The target was a phosphoglucosamine mutase / phosphomannomutase from Alphaproteobacteria.

Target sequence: MNNFNLIVNQNGFREYDARWLYPDDINLEGIKHLGMGLGTQIVSRTKKNPRVVVGHDYRSYSEDIKKSLIEGLIQAGCAVEDVGLSLSPMVYFAQFELDADAVAMVTASHNENGWTGVKMGIEKALTHAPEEMAELKDIVLNQKFKLDQGSYKEIKGFKEIYTNDLVSKNKIKKKLKQ

Starting binder sequence: GFIEELFEEAREKAKEVLTEEQMKIYDYMMEDFRYEVEYFAENFNPSQEEIRNMVRAARNFLIFMQFVLEKQAEEAQQ

Computed backbone of the complex, before any changes:
């Protein structure tokens, strides 16, 4: 492996999330750039060394993509809390339970195998707003990164907490229409 | 099938308490989750009860978070 090519197709930045064919439309170096850009954005909108929860879905390639995304987030100064193999709602729940400043989930969800993507939210938002996506696109494509020293921590056992807290304890009671 | 029916049931209950705007975010999140559950079911052979609990937990969380976000927006306007 002599040189890394940077591939990050501009059309992968969508209205509320980011999606690409992997590795043709974004490669691991492109994902690292996405992480540096997202980390830069999170810092600018929150604070120095923000805490960011990250997870990945069951696709065979998603763990490698998450690792590259995390590398970028760390280089932008984020304190990454990695919940590992998860489901999208579990990662958002983890942001709430851990009181993190942002969340990122590596998933291409409704796309066929061969796709990847990242769902993102800042300060407990359930999704990026379109202006946040446009800002991120600009930071990544024009490499407007602000580097800082981040950190990494693995969080274990969160799937069990999710199931126990939301299903068995019935934390949210809603009166349904009679 | 079974998984489709669970997501339809969850959605109908969410519609009873969420606005149309909130349902857009709900649908966005649950569409992705449905593919995750289908992959999980094909590869890990979970029980029907386990799948049902995953879907119900996701619905309840998304409803709860919409309430939290409403409260934060109201406080920011004060």
């Amino acid at each position: 492996m002599n040189n890394f090519n940077l591939i990050v197709n501009q059309n992968g930045f969508r209205e509320y999330d980011a999606r690409w064919l992997y590795p043709d439309d974004i490669n691991l170096e492109g994902i690292k750039h996405l992480g540096m850009g997202l980390g830069t954005q999170i810092v600018s909108r929150t604070k120095k060394n923000p805490r960011v929860v990250v997870g990945h879905d069951y696709r065979s390639y998603s763990e490698d993509i998450k690792k590259s995304l995390i590398e970028g987030l760390i280089q932008a100064g984020c304190a990454v809390e990695d919940v590992g193999l998860s489901l999208s709602p579990m990662v958002y729940f983890a942001q709430f339970e851990l009181d993190a400043d942002a969340v990122a989930m590596v998933t291409a969800s409704h796309n066929e195998n061969g796709w990847t993507g990242v769902k993102m939210g800042i300060e407990k938002a359930l999704t990026h707003a379109p202006e946040e996506m446009a800002e991120l696109k600009d930071i990544v494509l024009n490499q407007k990164f602000k580097l800082d020293q981040g950190s990494y921590k693995e969080i274990k056992g969160f799937k069990e907490i999710y199931t126990n807290d939301l299903v068995s304890k019935n934390k949210i009671k809603k009166k349904l229409k009679q | 099938g079974f998984i489709e029916e669970l997501f339809e049931e969850a959605r109908e209950k969410a519609k009873e308490v969420l606005t149309e705007e909130q349902m857009k975010i709900y649908d966005y999140m649950m569409e992705d989750f449905r593919y995750e559950v289908e992959y999980f079911a094909e590869n890990f052979n979970p029980s029907q009860e386990e799948i049902r609990n995953m879907v119900r937990a996701a619905r309840n969380f998304l409803i709860f978070m919409q309430f939290v976000l409403e409260k934060q927006a109201e406080e920011a306007q004060q």

All structures and outcomes below are predictions from a computational model, unverified by experiment.

## Mutant 1: I25Y+A57S

In the binder, I25 grazed target L126, and A57 rested against target Y162 and L166. The pair of swaps was predicted to be neutral, so the starting binder remained the working design. Y25 reached target T127 and S57 kept both of alanine's contacts, suggesting that a small polar side chain also fitted there.

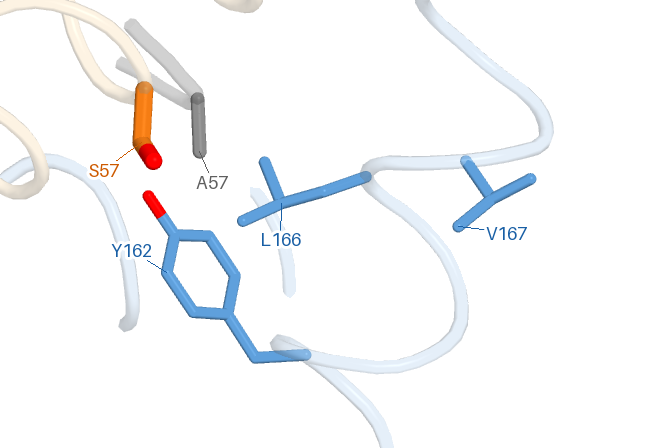
A57S near target Y162, L166 and V167, with the old side chain gray, the new one orange and target residues blue. These views use one predicted model apiece and draw its polar contacts as dashes; the text follows the consensus of the predictions, so the two can differ.

## Mutant 2: F40Y+A58T

Binder F40 lay against target Y58, while binder A58 touched target P89 and hydrogen-bonded through its backbone to Y162. The modelled interface improved, and this mutant became the working design. Y40 kept its contact and added a hydrogen bond to target K159; T58 touched P89 and hydrogen-bonded to Y162. Either new hydroxyl could have contributed.

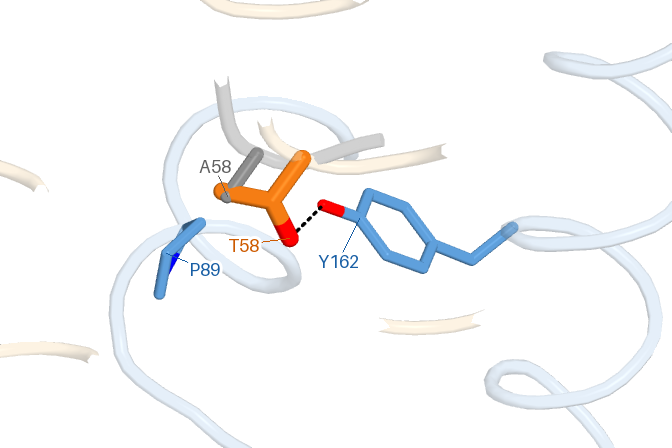
A58T with target P89 and Y162.

## Mutant 3: E16W+T58F

Binder E16 had no steady target contact, whereas T58 engaged target P89 and Y162. This mutant was inferior by the score and was discarded. W16 made no steady contact either. F58 touched target P89 and Y92 but lost the hydrogen bond, and binder F61 left target L166. The large ring probably suited this site less well than threonine.

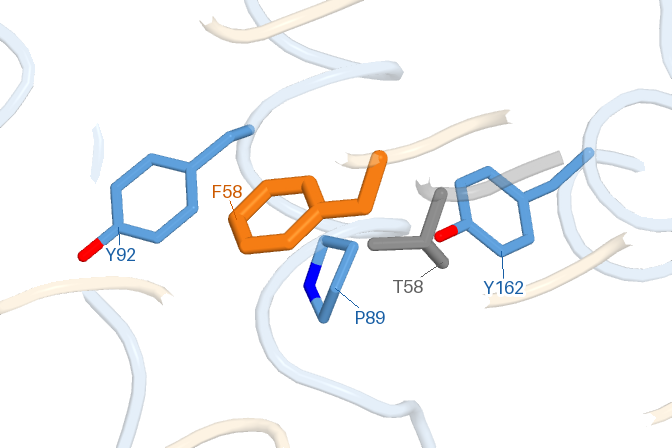
T58F with target P89, Y92 and Y162.

## Mutant 4: D32E+T58I

Binder D32 hydrogen-bonded to target S109 and H110 and formed a salt bridge with K119; T58 again started beside target P89 and Y162. The swaps were predicted to be deleterious and were dropped. The longer E32 kept the salt bridge but neither hydrogen bond, and I58 touched only P89. Lost polar contacts at either position could explain the decline.

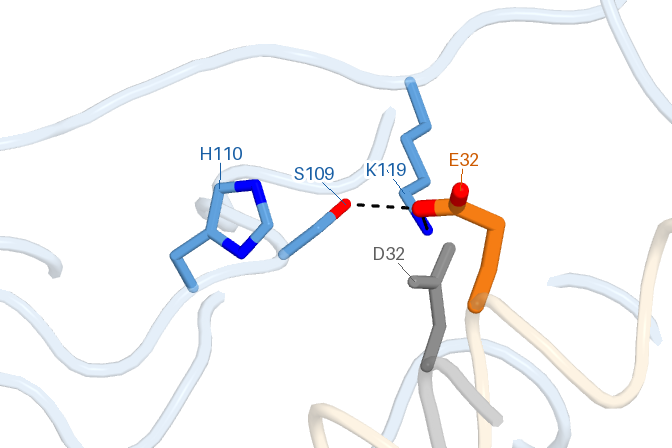
D32E with target S109, H110 and K119.

## Mutant 5: Y35M+A57N

Binder Y35 leaned on target H110, and A57 on target Y162 and L166. The score was essentially unchanged, and the working design stood. M35 retained H110, implying that an aromatic ring was unnecessary. N57 only brushed Y162, a loss perhaps offset by binder F64 and L69 regaining contact with target F96 and L126, respectively.

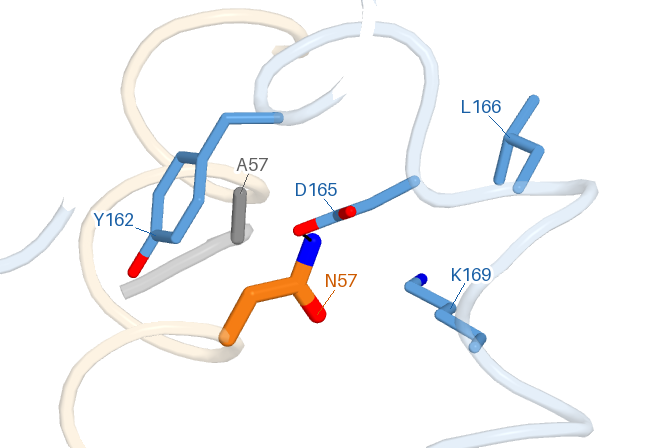
A57N with target Y162, D165, L166 and K169.

## Mutant 6: F64Y+F67V

On the binder's third helix, F64 touched target I172 and F67 touched target L176. The modelled interface neither improved nor deteriorated, so neither swap was kept. Y64 stayed on I172, while the smaller V67 met target K175 instead of L176. This end of the interface appeared tolerant of changes in shape.

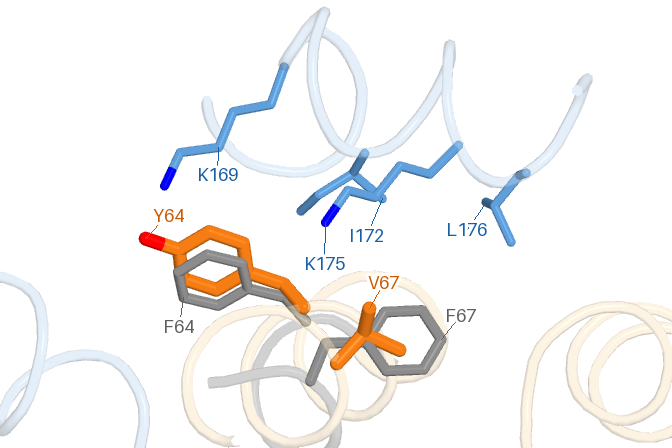
F64Y+F67V with target K169, I172, K175 and L176.

## Mutant 7: Y35K+V68L

Binder Y35 contacted target H110, and V68 scarcely reached target F96. The prediction was neutral, leaving the working design as it was. K35 still lay along H110, and the longer L68 settled against F96, but the added hydrophobic contact brought no evident advantage.

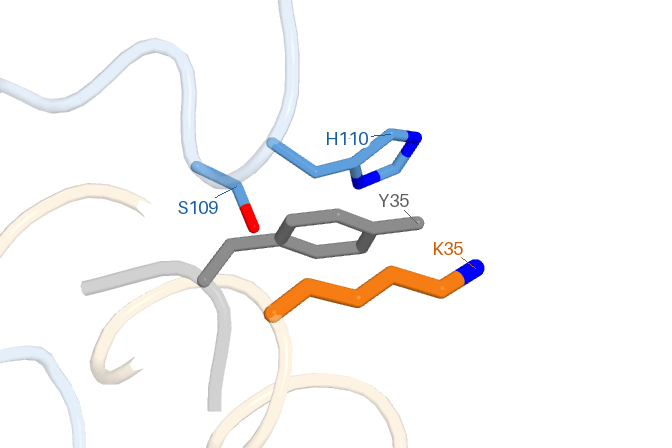
Y35K with target S109 and H110.

## Mutant 8: R56I+L62Y

Neither R56 nor L62, both on the binder's third helix, made a steady target contact. The mutant was far superior by the score and became the working design. I56 met target V167, and Y62 lay against target P89. Binder F61 also reached P89, and E36 gained a salt bridge to target K119, although a few contacts elsewhere were lost. Covering more nonpolar surface was a likely source of the gain, but the two swaps' shares could not be separated.

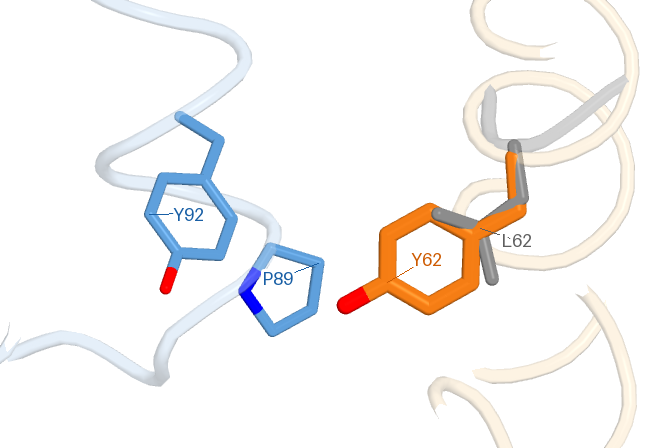
L62Y with target P89 and Y92.

## Mutant 9: F33L+L69S

Binder F33 spanned target L87 and P89, and L69 touched target A125. The modelled interface deteriorated sharply, and the mutant was rejected. L33 reached only P89, while S69 had no steady partner. Both smaller side chains gave up a hydrophobic contact, so either or both could have been responsible.

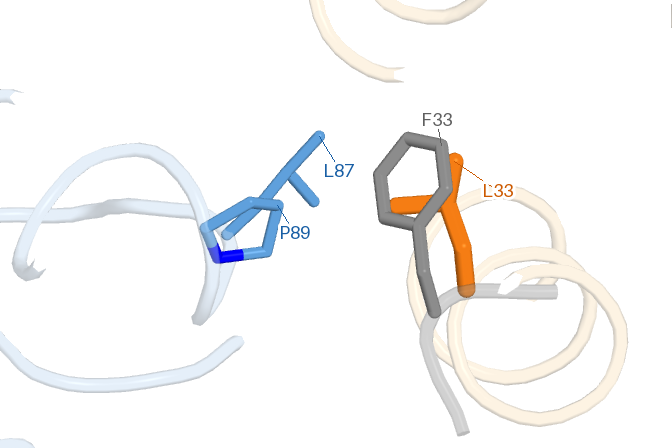
F33L with target L87 and P89.

## Mutant 10: Y39P+F67R

Binder Y39 rested on target Y58, and F67 on target L176. These swaps were predicted to be beneficial, and both entered the working design. P39 and R67 kept the same partners, while binder Y40 gained target L85 and L87, and A57 gained target T163. Proline usually disturbs a helix, and here it may have reseated the binder's second helix favorably, though the contacts did not establish which swap helped.

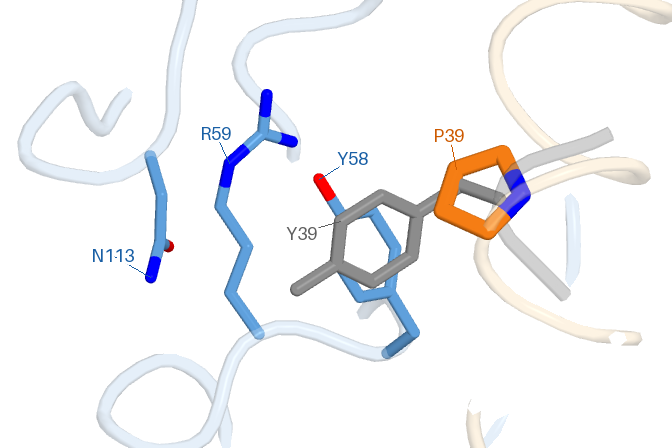
Y39P with target Y58, R59 and N113.

## Mutant 11: Y35K+N43H

Binder Y35 touched target H110, and N43 lay just within reach of target Y58. Neither superior nor inferior by the score, the mutant was not adopted. K35 again preserved the H110 contact. H43 made fuller contact with Y58, which apparently added little where binder P39 already touched that ring.

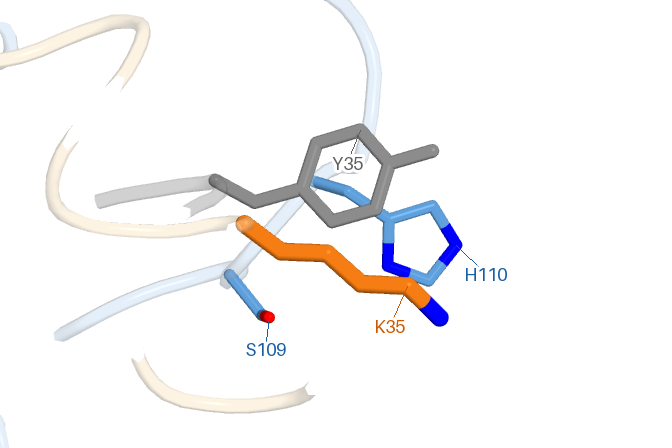
Y35K with target S109 and H110.

## Mutant 12: F33L+Y35Q

Binder F33 covered target L87 and P89, while Y35 adjoined target H110. The predicted effect was deleterious, and the working design was retained. Q35 kept its contact and added a hydrogen bond to H110, but L33 once more lost L87. Because position 35 had tolerated other residues, removing the phenylalanine was the likelier cause.

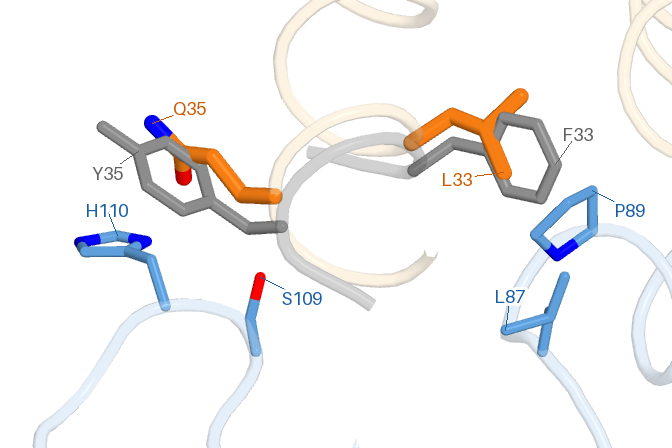
F33L+Y35Q with target L87, P89, S109 and H110.

## Mutant 13: N43H+I56R

Binder N43 skimmed target Y58, and I56 sat against target V167. The modelled interface deteriorated, so the swaps were abandoned. H43 contacted Y58 as in the neutral mutant 11, whereas the restored R56 hardly reached V167. The comparison pointed to I56R as the cause, probably because valine was better matched by a compact hydrophobic side chain than by a long, charged one.

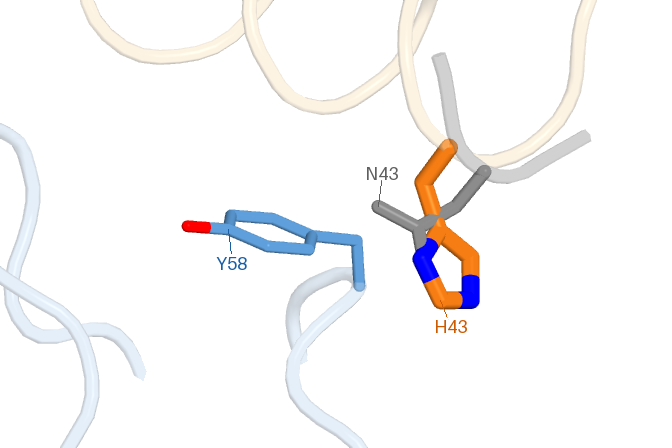
N43H with target Y58.

## Mutant 14: E36K+L69I

Binder E36 hydrogen-bonded to both the side chain and backbone of target S88 and paired with K119; L69 touched target A125. The mutant proved far inferior by the score and was set aside. K36 lost those bonds and placed a positive charge near K119, a plausible source of repulsion. However, I69 also lost A125, as S69 had in mutant 9, so the charge reversal could not take all the blame.

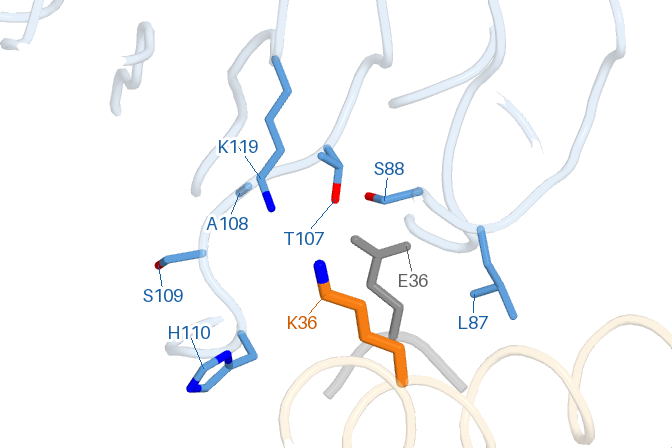
E36K with target L87, S88, T107, A108, S109, H110 and K119.

## Mutant 15: Y35K+P39E

Binder Y35 lay beside target H110, and P39 against target Y58. The combination was predicted to be deleterious and was not kept. E39 touched Y58 and hydrogen-bonded to it, yet K35 now lacked a steady contact and binder Y40 lost target L85. Since Y35K had appeared in two neutral mutants, replacing the proline was the likelier cause, perhaps through a shift of the helix.

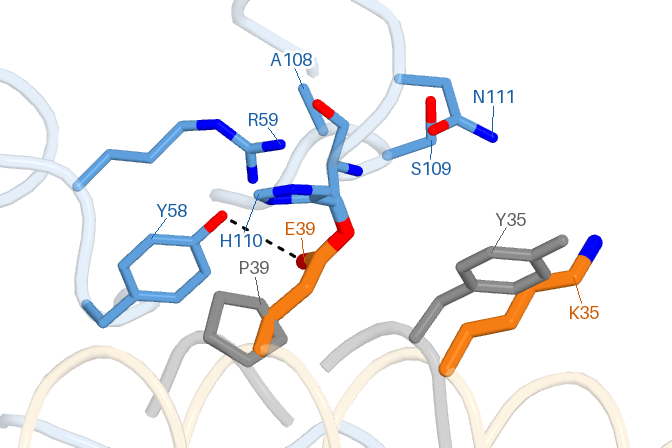
P39E+Y35K with target Y58, R59, A108, S109, H110 and N111.

## What the predictions favored

The best design was mutant 10, which carried Y39P+F40Y+R56I+A58T+L62Y+F67R. It was far superior to the starting binder by the score, and its interface was predicted with confidence.

Final binder sequence: GFIEELFEEAREKAKEVLTEEQMKIYDYMMEDFRYEVEPYAENFNPSQEEIRNMVIATRNFYIFMQRVLEKQAEEAQQ

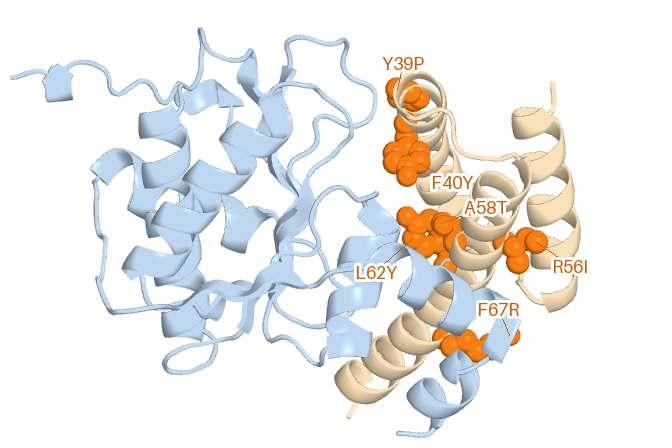
The final complex, with the target pale blue, the binder pale orange and side chains that differ from the start shown as orange spheres.

The predictions favored broad hydrophobic coverage of the target. Binder F33 covered L87 and P89, Y62 also met P89, and I56 met V167. Binder F61, never varied, touched target P89, Y92, F93, F96 and L166, while F64 reached F96, I172, K175 and L176. Near target Y58 and L85, the preferred design had P39 and Y40, and beside target A125 it kept L69.

The favored polar contacts came from acidic binder residues near target K119, with D32 also bonding to S109 and E36 to S88, and from a small hydroxyl-bearing residue, T58, beside target Y162. Binder positions 35, 43, 57 and 67 appeared more permissive.

On the evidence of these paired swaps, the changes to avoid were a positive charge at binder position 36 or 56, a larger nonpolar residue at 58, a smaller one at 33, a longer acid at 32, and replacement of P39 or L69.